# Side-chain replacements in a nanobody against the bacterial ATP synthase epsilon chain

The target is the bacterial ATP synthase epsilon chain: MKLNVYTPLATVLDGWDVTYLRAEDESGAFGILPGHADFLTALTVSVVTWRDLEGAEHHVAVRGGIFEVRGGEITIATKEAVQSDDLIRLEAEVLSAFRRAQEEDKAARTDAQRLYLAAIRQICCFLRDERGKGARLYE

The starting nanobody, numbered sequentially like the target, is: QVQLVETGGGLVQPGGSLRLSCTASGFDFRFKFITWYRQAPGKQRELVAVIFARTGRTNYTDSVRGRFTISRDNTKNMVYLQMNSLKPEDTAVYYCNVLFADSWGQGTQVTVSS

The predicted pose of the binder on its target:
Amino acid sequence: MKLNVYTPLATVLDGWDVTYLRAEDESGAFGILPGHADFLTALTVSVVTWRDLEGAEHHVAVRGGIFEVRGGEITIATKEAVQSDDLIRLEAEVLSAFRRAQEEDKAARTDAQRLYLAAIRQICCFLRDERGKGARLYE
Amino acid sequence: QVQLVETGGGLVQPGGSLRLSCTASGFDFRFKFITWYRQAPGKQRELVAVIFARTGRTNYTDSVRGRFTISRDNTKNMVYLQMNSLKPEDTAVYYCNVLFADSWGQGTQVTVSS
Repeated sequence: MKLNVYTPLATVLDGWDVTYLRAEDESGAFGILPGHADFLTALTVSVVTWRDLEGAEHHVAVRGGIFEVRGGEITIATKEAVQSDDLIRLEAEVLSAFRRAQEEDKAARTDAQRLYLAAIRQICCFLRDERGKGARLYE
Repeated sequence: QVQLVETGGGLVQPGGSLRLSCTASGFDFRFKFITWYRQAPGKQRELVAVIFARTGRTNYTDSVRGRFTISRDNTKNMVYLQMNSLKPEDTAVYYCNVLFADSWGQGTQVTVSS
């Protein structure tokens, strides 16, 4: 499997080999193995962890986003991402900053936040209908 | 710095058609979700359509479904909105954006005169 991670302005990770990946959505943590069925969900503010072909673990903190498995590729589209080998720093400092930013966006009730949620609902409803069963991204 | 440019707006009669274009400098749409929004006078900006440029998967708000078509040309780094059977209630400034982006272009005015 290959992992790709994008923000609006950058490619953060491009085509990294993955033998196992763990991520988190509103339902909790989940794992992806090679041969996993097509899947779509929305990530929380969380750390994504994966193993490469040599068994080394890697980590990227994400500020929400869309997570897709399709055709042996994993794609994450997120507002912000920070890759680091220092998981303690990611969890203690980076996630705290991301959660604060996310709560500020929600509290402000900006047009950007409202429009983002509207777009997510259309993306998830379409893919749910196409597959007959999919992740439901609730408000 | 990313700049999004919307073009193709204008004045049309009810029942007419327009094709809007969205371009960007400084990044590649291919791996992004691209959205069209619109804002009518005195109204909040609302979603119109979304496309995942890599796969071509699309969805639409109910008020435009069957009349508007969002599409992309990855070789030209462009996204389009074909608007058919235009109605006076489609009068608005139309904006494209990339999901999660914090900035907006100037938009393109669409006016459907009754």

All structures and effects on binding described here are computed estimates, and none has been measured.

## Step 1: R to Q at position 57

When R to Q at position 57 is applied, predicted binding should persist essentially unchanged. In CDR2, R57 forms salt bridges with target E68 and E130 but lies near the like-charged target R70. Glutamine keeps contact with target F126 and hydrogen-bonds to E130, so lost attraction and relieved repulsion may roughly cancel. The starting design remains the parent sequence.

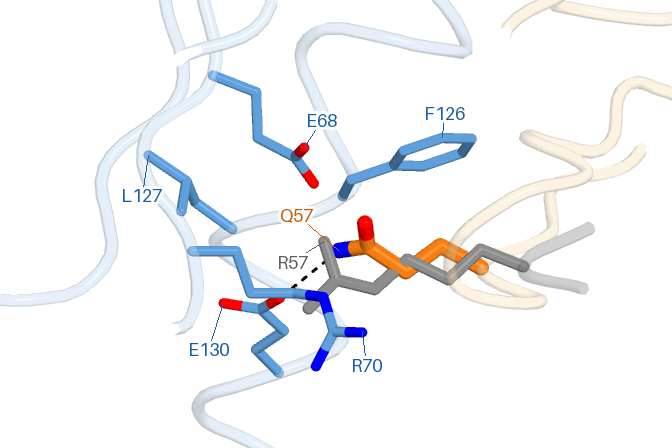
R to Q at position 57, with the old side chain gray, the new one orange, and target E68, R70, F126, L127 and E130 blue. Dashes in these pictures mark polar contacts in a single prediction; a bond that most other predictions lack is treated as absent in the text.

## Step 2: R to L at position 54, R to K at position 57

R to L at position 54 and R to K at position 57 are evaluated together, and the prediction is unfavorable. The variant cannot be placed reliably on the target and is dropped. Leucine cannot reproduce the salt bridge from binder R54 to target E73, which may contribute.

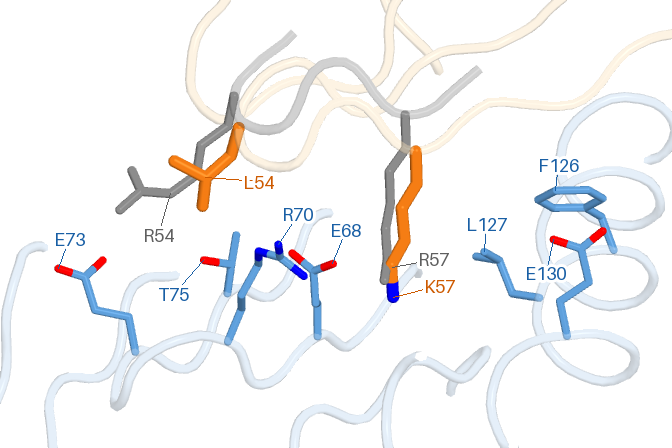
R to L at position 54 and R to K at position 57, near target E68, R70, E73 and E130.

## Step 3: T to L at position 58, A to S at position 101

With T to L at position 58 and A to S at position 101, binding is expected to increase relative to the parent sequence. Both original residues only graze the target. Now L58 in CDR2 rests against target Y138 and E139, S101 in CDR3 meets target P8, and binder G56 gains a backbone hydrogen bond with E139. Either replacement could be responsible, and both are carried forward.

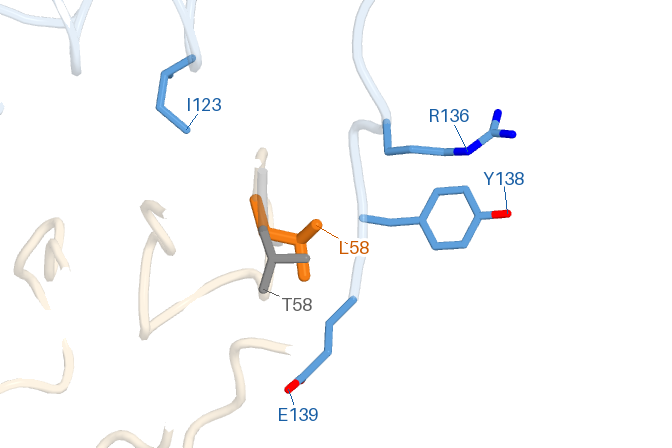
T to L at position 58, with target I123, R136, Y138 and E139.

## Step 4: F to K at position 27

F to K at position 27 in the binder is expected to lower affinity. F27 in CDR1 only brushes target P8, and lysine finds no steady partner. Distant contacts change, including loss of the bond from binder G56 to target E139, so the ring may support the binder's own shape. Phenylalanine stays.

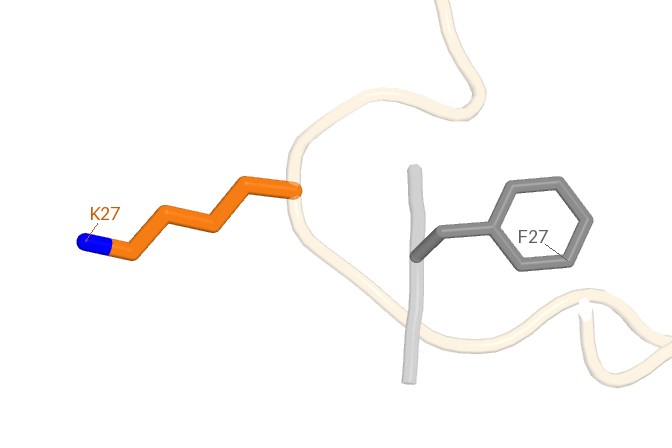
F to K at position 27, with the old binder laid onto the new pose and no target residue near enough to draw.

## Step 5: F to L at position 33, F to V at position 100

When F to L at position 33 and F to V at position 100 are applied, modelled binding should weaken. Binder L33 keeps target I123 but loses I66 and A77. Binder V100 keeps target P8 and Y116 but loses G65, A77, T78, K79 and I120. The smaller side chains probably underfill this largely nonpolar surface, and neither is kept.

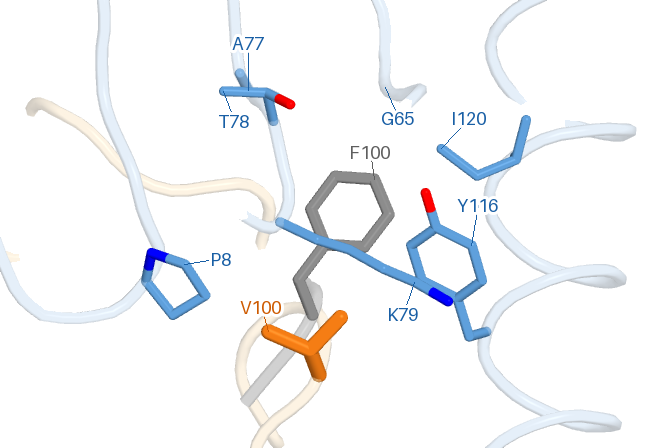
F to V at position 100, with target P8, G65, A77, T78, K79, Y116 and I120.

## Step 6: K to Q at position 32

For K to Q at position 32, the predicted effect on binding is neutral. K32 in CDR1 hydrogen-bonds to the backbone of target T7 and P8, whereas glutamine only skims this stretch. Those bonds therefore seem dispensable here. The parent sequence is unchanged.

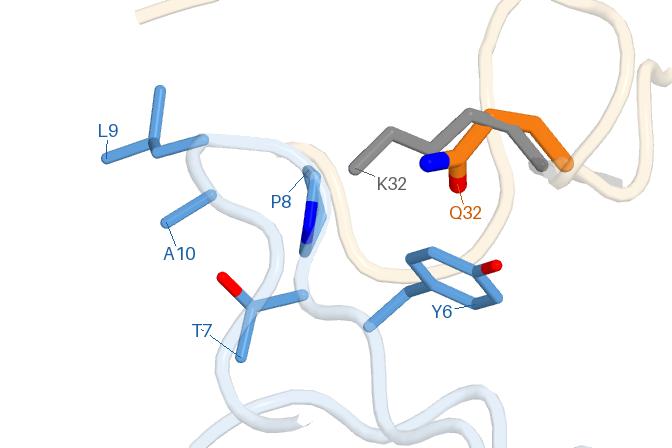
K to Q at position 32, beside target Y6 through A10.

## Step 7: F to T at position 52, G to D at position 56

With F to T at position 52 and G to D at position 56, binding is expected to stay level with the parent sequence. Binder T52 trades packing against target E68 and T75 for a hydrogen bond to E68. Binder D56 trades the backbone bond to target E139 for a salt bridge with target R70. The new polar contacts appear only to offset the losses, and the pair is not adopted.

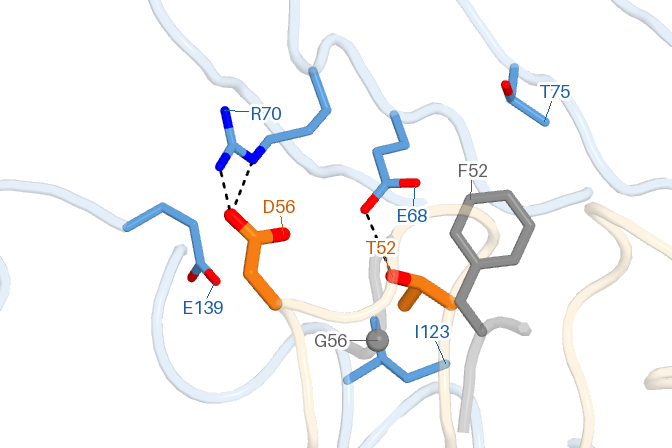
F to T at position 52 and G to D at position 56, with target E68, R70, T75 and E139.

## Step 8: I to M at position 34, A to P at position 53

I to M at position 34 with A to P at position 53 is expected to raise affinity. Position 34 has no lasting target contact in either form, and binder P53 lightly touches target Y6 and T75. However, the pose shifts: binder F52 gains target L40 and I123, and binder R54 hydrogen-bonds to target N4. The benefit is probably indirect, with proline perhaps stiffening CDR2 or methionine adjusting internal packing. Both enter the parent sequence.

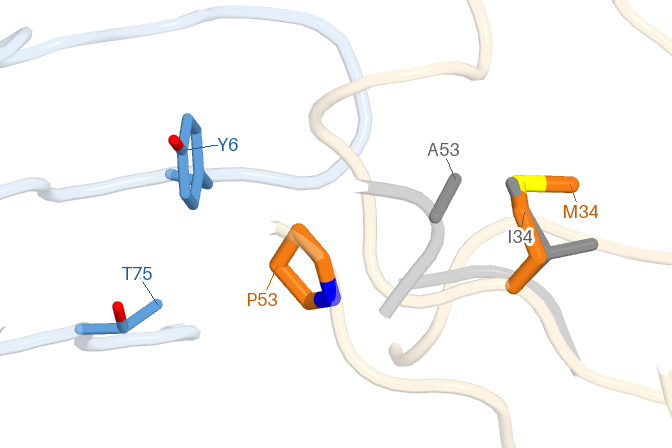
I to M at position 34 and A to P at position 53, with target Y6 and T75 and the old binder laid onto the new pose.

## Step 9: L to S at position 99, F to M at position 100

When L to S at position 99 and F to M at position 100 are applied, predicted binding should weaken sharply. In the parent sequence, L99 lies against target I123 while F100 spans target G65, I66, A77, T78, K79 and Y116. No dependable complex emerges for the variant, plausibly because CDR3 gives up both a hydrophobic side chain and a rigid ring. The pair is discarded.

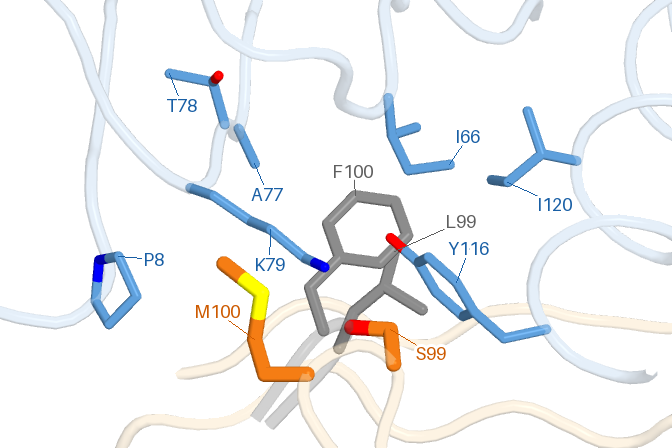
L to S at position 99 and F to M at position 100, with target I66, A77, T78, K79 and Y116.

## Step 10: V to I at position 50, F to V at position 100

V to I at position 50 and F to V at position 100 are evaluated jointly, and the prediction is strongly unfavorable. Binder position 50 touches target I123 either way, while V100 again reaches only target P8 and Y116. Loss of the ring is the likelier cause, although it is not isolated. The parent sequence stands.

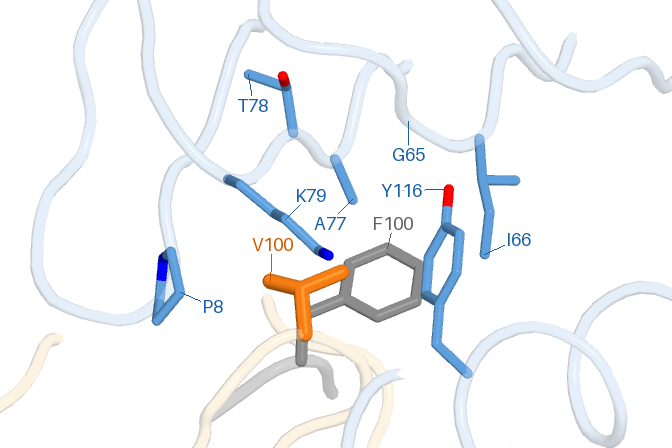
F to V at position 100, with target P8, G65, I66, A77, T78, K79 and Y116.

## Step 11: R to W at position 57, V to I at position 98

With R to W at position 57 and V to I at position 98, binding is expected to decrease. Tryptophan removes a charge repulsion and lies against target L40, R70 and L127, and isoleucine retains target P8. Binder N59 loses a hydrogen bond to target Q122, but binder Y60 gains one. The contacts do not clearly explain the decline, and neither replacement is kept.

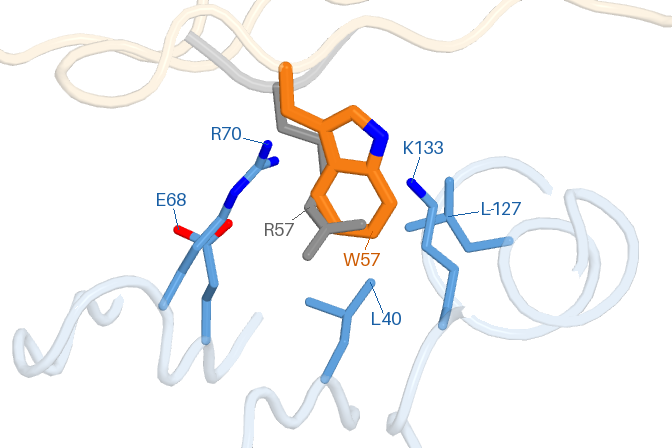
R to W at position 57, with target L40, E68, R70, L127 and K133.

## Step 12: R to E at position 57, F to E at position 100

R to E at position 57 with F to E at position 100 is expected to lower affinity greatly. The binder's placement becomes too uncertain to read new contacts. Glutamate at 100 would put a charge where a ring was packed, and glutamate at 57 might repel target E68 even while attracting target R70. Both are rejected.

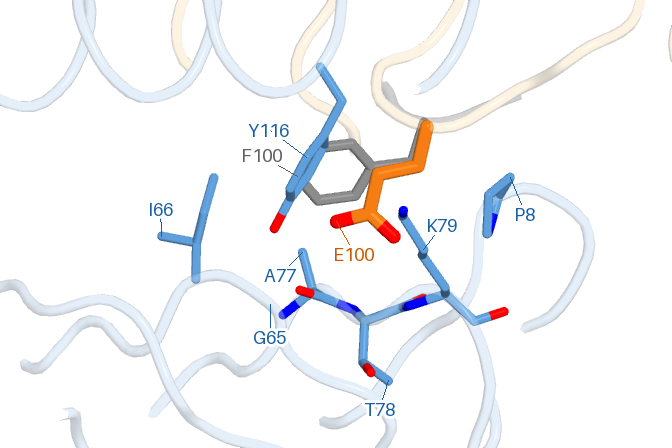
F to E at position 100, with target P8, I66, A77, K79 and Y116.

## Step 13: F to K at position 31

When F to K at position 31 is applied, modelled binding should strengthen. In CDR1, lysine preserves the packing against target Y6 and adds a salt bridge with target D14, although binder R54 loses its hydrogen bond to target N4. A hydrocarbon stem with a charged tip seems well suited to an aromatic residue beside an acidic one. K31 joins the parent sequence.

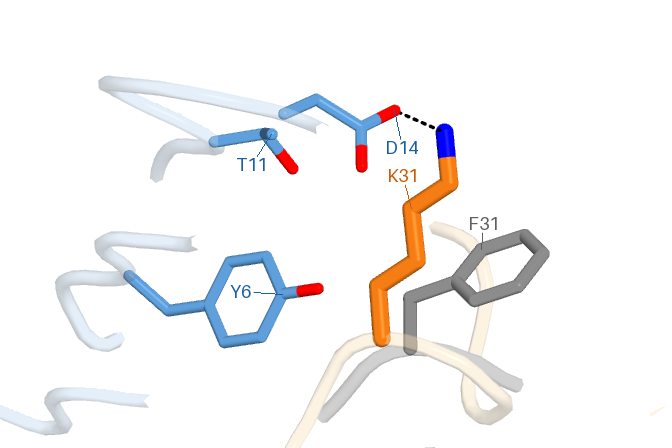
F to K at position 31, with target Y6, T11 and D14.

## Step 14: P to I at position 53, V to R at position 98

For P to I at position 53 with V to R at position 98, the predicted effect is strongly unfavorable. Binder P53 by now rests on target Y6, a contact isoleucine loses. Binder V98 sits against target P8, whereas arginine only grazes P8 and L9. A long, charged side chain may fit this nonpolar loop poorly, and CDR2 may miss proline's rigidity. The pair is dropped.

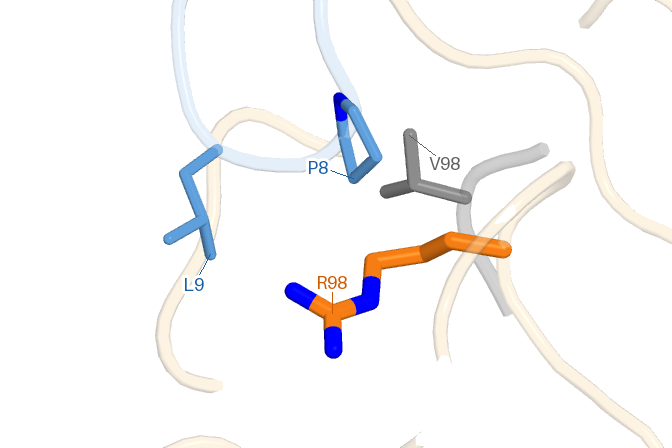
V to R at position 98, with target P8 and L9.

## Step 15: K to F at position 32

With K to F at position 32, binding is expected to fall far below that of the parent sequence. Hydrogen bonds to the backbone of target T7 and A10 give way to packing against Y6, T7 and P8, and the salt bridge from binder K31 to target D14 disappears. Because glutamine is tolerated in step 6 without such bonds, the ring's bulk probably does the harm by disturbing its neighbors. Lysine stays.

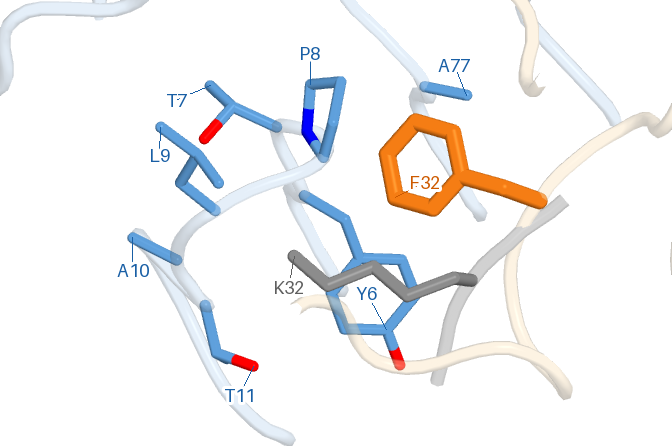
K to F at position 32, with target Y6 through T11 and A77.

## Step 16: F to R at position 52, L to W at position 58

F to R at position 52 with L to W at position 58 is expected to lower affinity markedly. Binder R52 forms a salt bridge with target E68, but loses target L40 and I123 and approaches the like-charged target R70 as the pose shifts. Binder position 58 only brushes target F126 in either form. The salt bridge apparently cannot repay the lost packing and added repulsion, and neither replacement is retained.

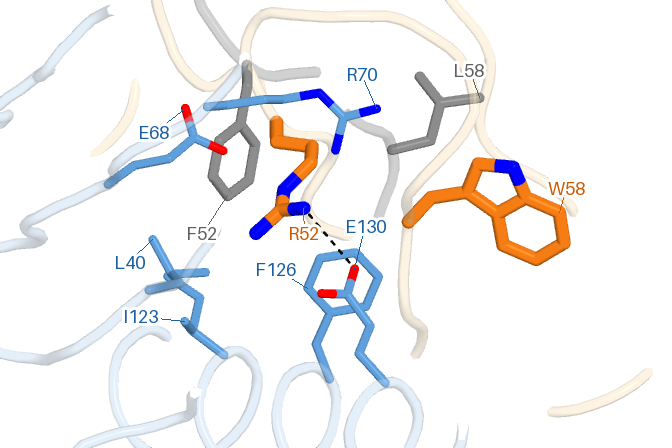
F to R at position 52 and L to W at position 58, with target L40, E68, R70, I123 and F126.

## The final design and what the target favors

The best design arises in step 13 and is predicted to bind far better than the start, with a confidently modelled interface. It carries K31, M34, P53, L58 and S101: QVQLVETGGGLVQPGGSLRLSCTASGFDFRKKFMTWYRQAPGKQRELVAVIFPRTGRLNYTDSVRGRFTISRDNTKNMVYLQMNSLKPEDTAVYYCNVLFSDSWGQGTQVTVSS

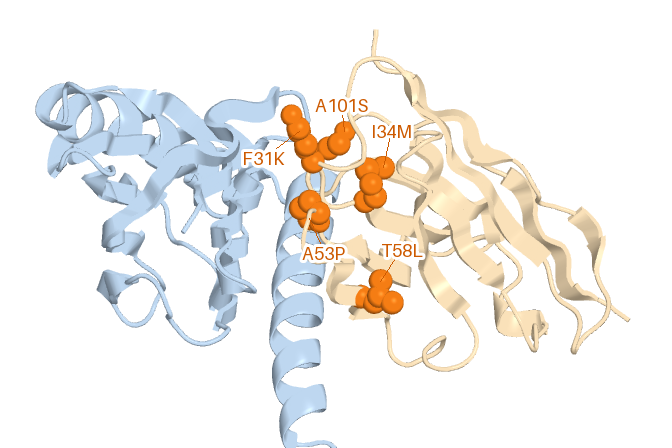
The final complex, with the target pale blue, the binder pale orange and side chains that differ from the start as orange spheres.

The predictions favor an aromatic center, with binder F33 and F100 covering the surface around target I66 and A77, and binder F52 reaching target L40 and I123. Compact binder residues, V98 and S101, meet target P8. Around this center, binder K31 and R54 pair with target D14, R54 also with target E73, and binder K32 bonds to the target backbone. Binder Y37, L47, V50, N59 and W104 line the helical stretch from target L115 to F126. The binder's M34 and P53 are favored as a pair, as are L58 and S101.

The predictions disfavor every variant lacking F100, although each also carries a second replacement. They likewise argue against phenylalanine at binder position 32, lysine at 27 and, from paired replacements only, arginine at 52 or 98. Added charge fares best where, as at position 31, it gains a partner while preserving the existing packing.